# Fitting a nanobody to 3-oxoacyl-[acyl-carrier-protein] reductase

A surface that mixes oily and charged groups poses a double problem: a binder must cover the first without stranding the second away from water. The site studied here, on 3-oxoacyl-[acyl-carrier-protein] reductase from Pseudomonadota, presented such a mixture across several loops and helices. All structures and binding effects below are computational estimates that only experiments could confirm.

Target sequence: MQDLKGKVVLITGASTGIGAAAARAFAAAGARVAVNYRSRKDEADQVVASIAAAGGEAKPFPADLTDTADADRMVRDVHAHFGRIDVLINNAGGMVRRSNVVDIDDELIDEVFKLNARSVIAVSRRVIPLMAPHGGSIINVTSQAARTGGGPGASLYAGCKGFVSTVTRTMAKELVPQKIRVNALAPGVIETPFHEGISSPDILQTFAKSIPMGRLGTADECVGALLFLASEAASGYVTGQVIEVNGGQIMP

Starting nanobody sequence: QVQLVETGGGSVQAGDSLTLSCAASERTLYFFAVGWYRQVPGKEREPVAALAGDIDLTNYADSVEGRFTISRDNAKNTMYLRMSSLKPEDTAVYYCAAIDYDYGEDLYGYWGQGTQVTVSS

Predicted structure:
Amino acid sequence: MQDLKGKVVLITGASTGIGAAAARAFAAAGARVAVNYRSRKDEADQVVASIAAAGGEAKPFPADLTDTADADRMVRDVHAHFGRIDVLINNAGGMVRRSNVVDIDDELIDEVFKLNARSVIAVSRRVIPLMAPHGGSIINVTSQAARTGGGPGASLYAGCKGFVSTVTRTMAKELVPQKIRVNALAPGVIETPFHEGISSPDILQTFAKSIPMGRLGTADECVGALLFLASEAASGYVTGQVIEVNGGQIMP
Amino acid sequence: QVQLVETGGGSVQAGDSLTLSCAASERTLYFFAVGWYRQVPGKEREPVAALAGDIDLTNYADSVEGRFTISRDNAKNTMYLRMSSLKPEDTAVYYCAAIDYDYGEDLYGYWGQGTQVTVSS
Repeated sequence: MQDLKGKVVLITGASTGIGAAAARAFAAAGARVAVNYRSRKDEADQVVASIAAAGGEAKPFPADLTDTADADRMVRDVHAHFGRIDVLINNAGGMVRRSNVVDIDDELIDEVFKLNARSVIAVSRRVIPLMAPHGGSIINVTSQAARTGGGPGASLYAGCKGFVSTVTRTMAKELVPQKIRVNALAPGVIETPFHEGISSPDILQTFAKSIPMGRLGTADECVGALLFLASEAASGYVTGQVIEVNGGQIMP
Repeated sequence: QVQLVETGGGSVQAGDSLTLSCAASERTLYFFAVGWYRQVPGKEREPVAALAGDIDLTNYADSVEGRFTISRDNAKNTMYLRMSSLKPEDTAVYYCAAIDYDYGEDLYGYWGQGTQVTVSS
């Protein structure tokens, strides 16, 4: 991925998990990385410090992406610091709270939508004009849940990831004239950081019985798809596609 | 936040059976991947049994397979560990655990306070 050298990559939700793994890998490929986080400042600083120690370039950019004015400010700050944005990875998201449909209140609907669906549009609409003069790549992190409906109580989250998967195709068609490719990554069951006090994967290894590869994926195993989708040299003919990274758990 | 409370521990003789319960408060246990762990003094906490909430799959440590059964009663918001053919080496503090998982997202986990099981020879 030699063509990633010197490229500016903005990753939302990059303090932990797939986002943090992506930040390190893009920096190792010679990219300059904007690490967005909301509340996990220490983790974001550690990601940036580890990149700097390895000779890479990164900077943390706090923003609450459920607040569109804050998202606007973040994009301006990233552009002011790096002078360009070549790759956007819309990775911020989360369940917020599981709920049976009968128990969902209006506040939860708004919160899940703002975090998982609206944030993708809010960030992208500000990045697109900055990217259009030279083209680029937008990668939306959706979920296996977009196709399956997710686990118990996941209706809002899964629906929002369905929104993200679909809007990926709409954006891909729309942005061809600006030489902007738009694709998605759909993770399956991936090992991510645990709270202190629980052994990281043992309860989750029960899911391994339903996965053809017989194991959970790692955050690093998602990153190859992100590097591929970001590289014009590797994926210049790929747009509007959703790459499933799930060990064969589903094969749509 | 969820609070987990284990009950059902005690002292028994080798060969006996014992059932542990883990009751959850505030949030429905069905939403979580759940499991039981145990700890012998001076050793690290080790997994015993796990249940995936939405796919009806179980997993057991080799040392307890065929003897222990994990189950869940959603109406009572309670998880169980039925332990049969108990051995002295099953003596430990038993903990229930719940994980609020998302595909590709951060994980949040909760522990109970533990319940002692002592198996005499």

Numbering is sequential along each chain, not an antibody scheme. Each step mutated the current lead, meaning the best design so far, and was compared with it.

## Step 1: L57F

Binder L57, in CDR2, grazed target T206, K209 and S210. Phenylalanine there was predicted to weaken binding. The ring packed against target S210, but binder D106 lost its hydrogen bond to target T16, perhaps outweighing that gain. The starting design remained the lead.

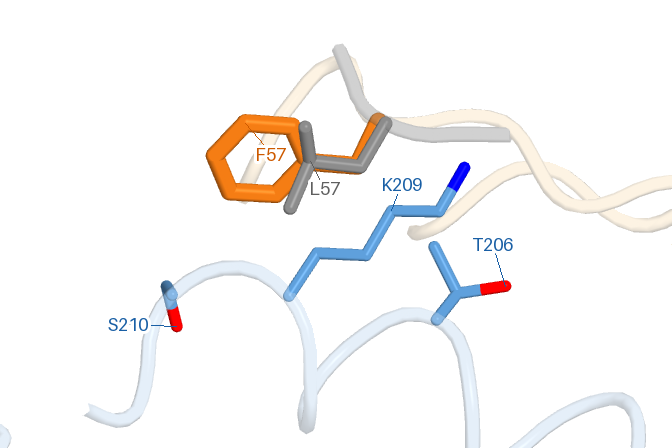
L57F beside target T206, K209 and S210, with the old side chain gray, the new one orange and target residues blue. Here and below, any dashes link polar atoms that lie close in one sampled model; the discussion ignores those that don't recur across predictions.

## Step 2: D100H

In CDR3, binder D100 formed a salt bridge with target R98. The mutation was predicted to weaken binding and was dropped. Histidine hardly reached the arginine, and binder N59 lost its packing on target T206. Removing the negative charge opposite R98 was the likely cost.

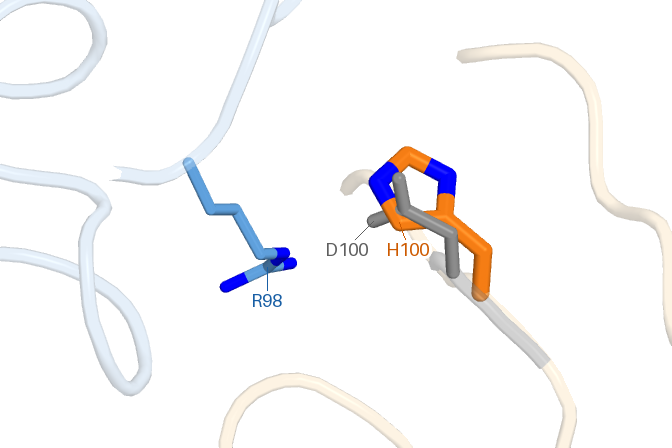
D100H with target R98.

## Step 3: G53A, I99L and D106P

Binder G53 (CDR2) brushed target P152. In CDR3, I99 packed against target F194, I198 and I203, while D106 hydrogen-bonded to target T16 and paired with target R40.

Together, the mutations were predicted to weaken binding and were discarded. A53 added nothing evident, L99 settled on target I203 and L204, and P106 lost both polar links. Those losses may have mattered, but no mutation was tested alone.

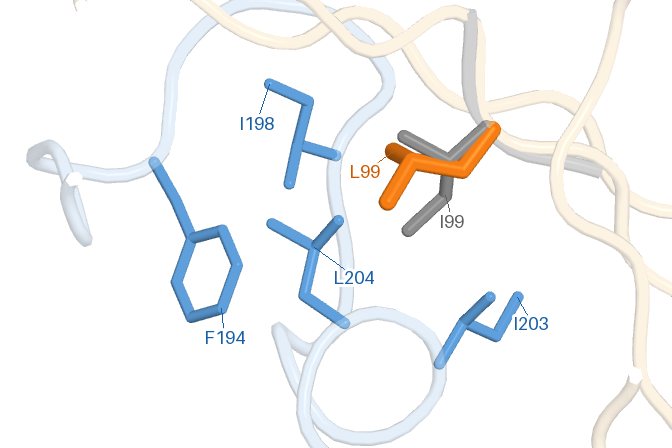
I99L among target F194, I198, I203 and L204.

## Step 4: A52I, I99L and G109Y

Binder A52 (CDR2) rested on target T206 and F207, and I99 on target F194, I198 and I203. G109 (CDR3) skimmed target H195 and I198.

This combination was predicted to strengthen binding greatly and became the current lead. The pose shifted. I52 kept alanine's partners, L99 lay against target I203 and L204, and Y109 packed on target I203 while hydrogen-bonding to target D202. Binder A50, L57 and N59 gained contacts with target T206, although E105 and D106 lost hydrogen bonds. Fuller coverage of the target's largely nonpolar helix plausibly explained the gain, which belonged to the three mutations jointly.

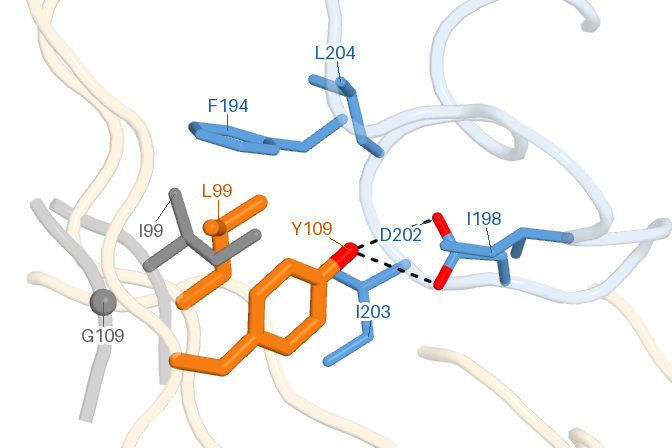
G109Y and I99L with target F194, I198, D202, I203 and L204.

## Step 5: A33Y, G35Y and E105R

Binder A33 and G35 (CDR1) lay at the edge of target I203, with A33 also near F207. E105 (CDR3) lightly touched target G93 and T192.

A large weakening of binding was predicted, and the lead stood. No reliable binding arrangement emerged. Two tyrosines may have overfilled small spaces, or the charge reversal may have been unfavorable.

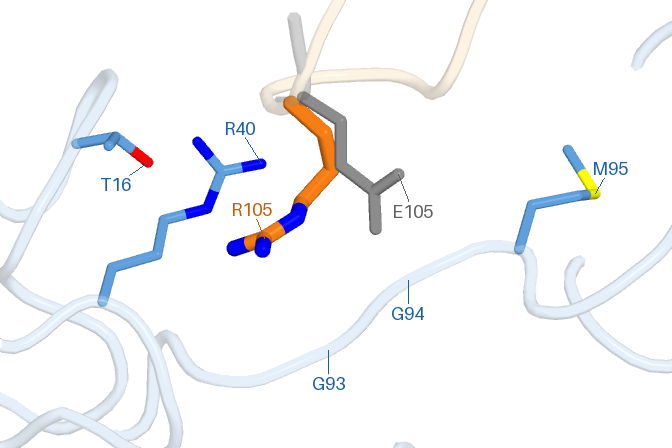
E105R laid onto the earlier pose, near target T16, R40, G93, G94 and M95.

## Step 6: A50P

Binder A50 (CDR2) nestled against target I203 and T206. Proline was predicted to weaken binding sharply, leaving the docking uncertain, and was rejected. Because proline lacks an amide hydrogen and restricts the backbone, it may have distorted the strand that faced the target helix.

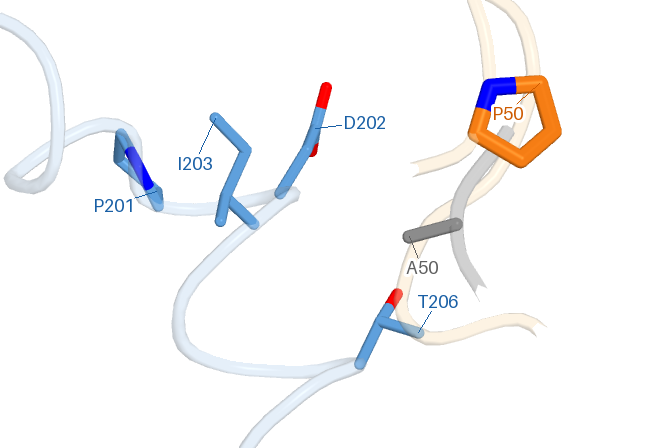
A50P near target P201, D202, I203 and T206.

## Step 7: G35F, N59L and A97Y

Binder G35 and A97 (CDR3) only grazed target I203. N59 (CDR2) hydrogen-bonded to target S200 and T206 and packed against P201, T206 and K209.

Predicted binding weakened severely, with no dependable pose, so the lead was unchanged. Leucine cannot make asparagine's side-chain hydrogen bonds, and the two new rings may have caused crowding.

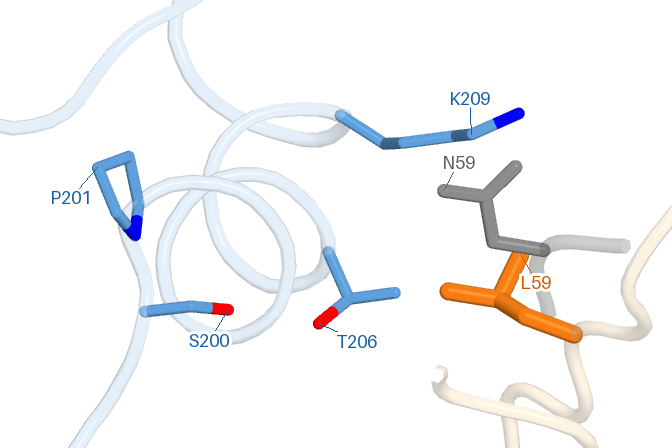
N59L with target S200, P201, T206 and K209.

## Step 8: F31I, A50P and I55S

Binder F31 (CDR1) spread across target R98, S99, N100, P152 and G153. In CDR2, A50 met target I203 and T206, and I55 brushed target S210.

The set was predicted to weaken binding greatly and was abandoned without a credible pose. A50P had done as much alone, so little could be learned about its companions.

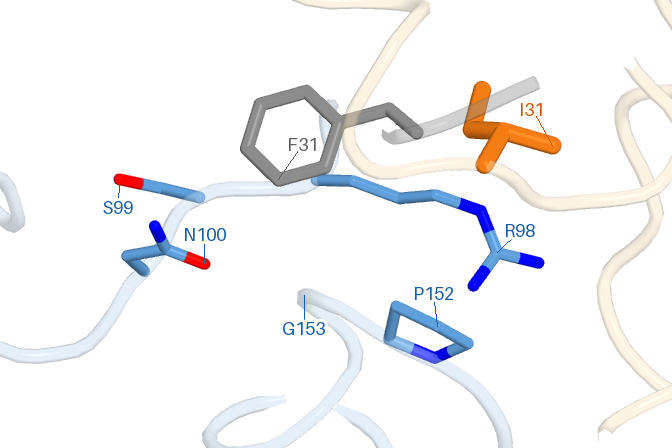
F31I beside target R98, S99, N100, P152 and G153.

## Step 9: T58R, Y101K and Y103H

The backbone of binder T58 (CDR2) hydrogen-bonded to target K209. In CDR3, Y101 made a backbone hydrogen bond to target R98 and packed on V189 and L204, while Y103 covered target G188 and V189.

Binding was predicted to weaken drastically, and the variant, which could not be placed with confidence, was set aside. Lost packing or new positive charges near target R98 and K209 could have been responsible.

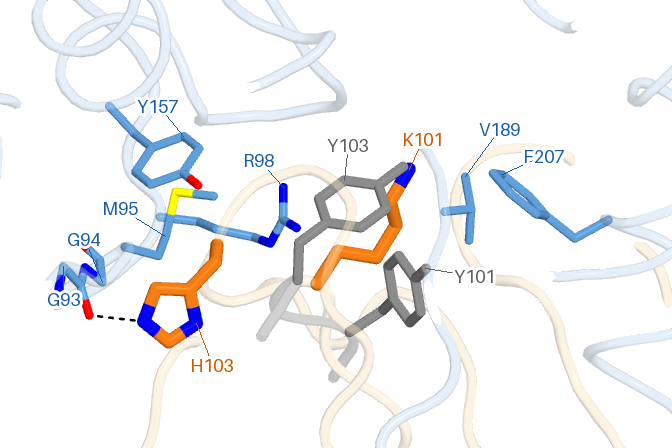
Y103H and Y101K with target residues including M95, R98, Y157, V189 and F207.

## Step 10: L107P

Binder L107 (CDR3) packed against target T192 and L204. Proline was predicted to strengthen binding, and this variant became the current lead. P107 kept both partners, and binder Y103 gained packing on target Q144 and A145, although the salt bridge from binder D106 to target R40 disappeared. The proline probably held the loop in a better-fitting shape.

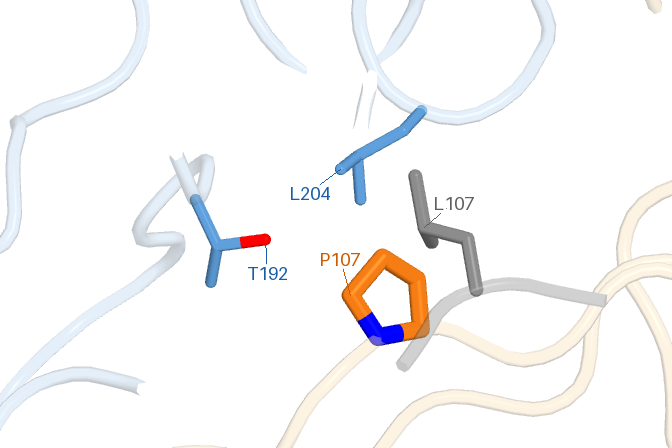
L107P against target T192 and L204.

## Step 11: R27Y, D54N and D100N

Binder R27 (CDR1) barely met target R97 and R98, D54 (CDR2) packed on target P152, and D100 formed its salt bridge with target R98.

The trio was predicted to weaken binding substantially and was not kept. Y27 gained packing and hydrogen bonds along target R98 to N100, but binder Y30 and F31 lost contacts. N54 had no stable partner, and N100 traded the salt bridge for a hydrogen bond. The tyrosine may simply have displaced useful neighbors.

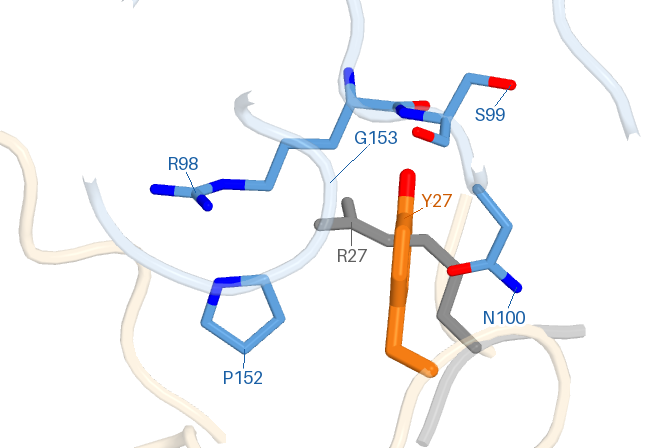
R27Y with target R98, S99, N100, P152 and G153, the old binder laid onto the new pose.

## Step 12: T58I, L99W and Y103G

Binder T58 held target K209 through its backbone, and L99 lay on target I203 and L204. Y103 packed on target Q144, A145, G188 and V189, with a backbone hydrogen bond to Y157.

These mutations were predicted to weaken binding markedly and yielded no trustworthy pose, leaving the lead in place. Tryptophan may have been too bulky, or glycine may have loosened CDR3.

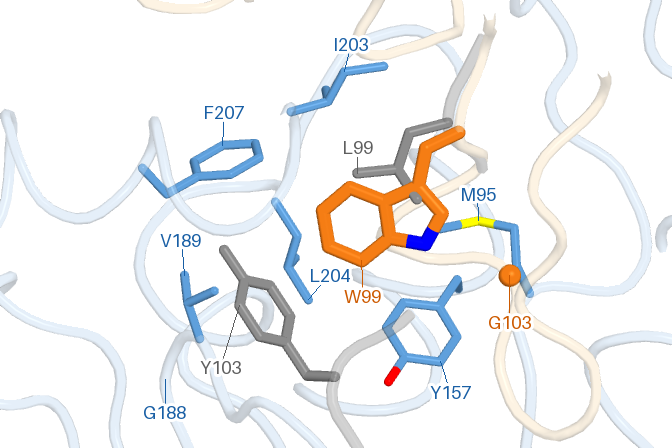
Y103G and L99W laid onto the earlier pose, with target residues including Y157, G188, V189, I203 and L204.

## Step 13: D56G, D106G and Y109R

Binder D56 (CDR2) had no lasting partner, and D106 skimmed target T16, G17 and T192. Y109 packed on target H195 and I203 and hydrogen-bonded to D202 and the L204 backbone.

The prediction was for much weaker binding, so the lead stayed. Neither glycine made appreciable contact. R109 formed a salt bridge with target D202 but lost tyrosine's packing, and binder Y103 lost most of its packing partners. The new charge pair apparently could not compensate.

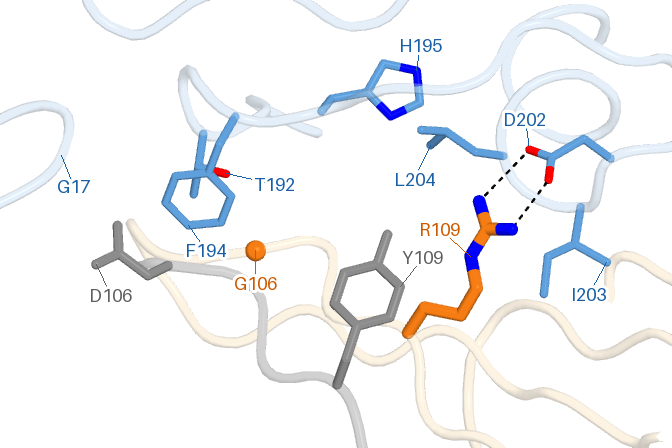
Y109R and D106G with target residues including T192, H195, D202, I203 and L204.

## Step 14: F31I, V34M and D106E

Binder F31 covered target R98 to N100, P152 and G153. V34 (CDR1) grazed target I203, and D106 lay loosely by target T16, G17 and T192.

The variant was predicted to weaken binding considerably and was dropped. I31 merely brushed target P152, while M34 and E106 remained peripheral. Losing the broad aromatic face was the likeliest cause.

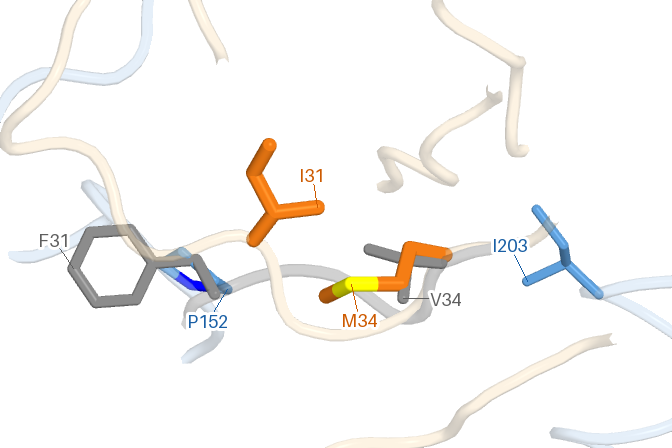
F31I and V34M with target P152 and I203, the old binder laid onto the new pose.

## Step 15: Y30R, F31I and Y109F

Binder Y30 (CDR1) rested on target P152, beside the patch covered by F31. Y109 combined packing on target H195 and I203 with hydrogen bonds to D202 and L204.

Predicted binding weakened steeply, no convincing pose was found, and the lead was retained. Removing two CDR1 rings and the Y109 hydroxyl may have undermined separate anchors at once.

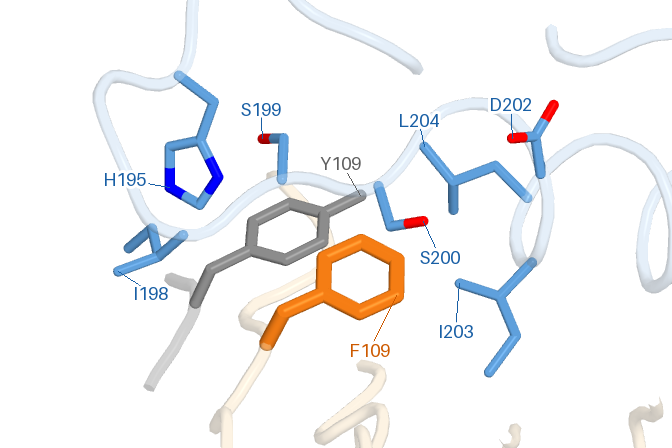
Y109F near target residues including H195, D202, I203 and L204.

## Step 16: Y103P

Binder Y103 packed on target Q144, A145, G188 and V189, and its backbone hydrogen-bonded to target Y157. Proline was predicted to strengthen binding and gave a new lead. P103 still touched target Q144 and G188, and its backbone now bonded to both S143 and Y157. Binder Y30, F32 and D102 gained contacts with target N100, R98 and G150, respectively. Loop shape seemed to matter more here than side-chain size.

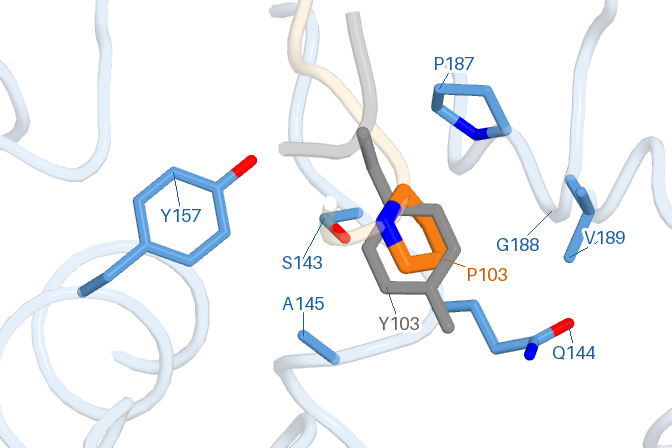
Y103P among target residues including S143, Q144, Y157, G188 and V189.

## The resulting design

The best design carried A52I, I99L, Y103P, L107P and G109Y. It was predicted to bind far more strongly than the start, with a confidently modelled interface.

Final sequence: QVQLVETGGGSVQAGDSLTLSCAASERTLYFFAVGWYRQVPGKEREPVAALIGDIDLTNYADSVEGRFTISRDNAKNTMYLRMSSLKPEDTAVYYCAALDYDPGEDPYYYWGQGTQVTVSS

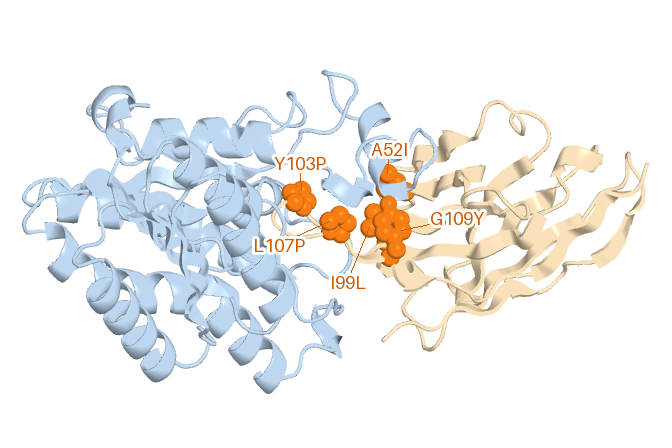
The final complex, with the target pale blue, the binder pale orange and side chains that differ from the start as orange spheres.

## What this target wants from a binder

Along the target helix bearing I203, L204, T206 and F207, the predictions favored nonpolar cover from binder A50, I52 and L99. Binder Y109 and N59 supplied both packing and hydrogen bonds beside that patch. Of these residues, only A50 was tested alone.

On the target loops, they favored an acidic side chain at binder position 100, facing target R98, and apparently a broad aromatic at binder position 31. Prolines at binder positions 103 and 107 each improved predicted binding, probably by shaping CDR3.

The predictions disfavored proline at binder position 50, phenylalanine at 57 and histidine at 100. Evidence from combined mutations argued more tentatively against large rings at binder positions 33, 35, 97 and 99, and against giving up aromatic packing at 31 or 109.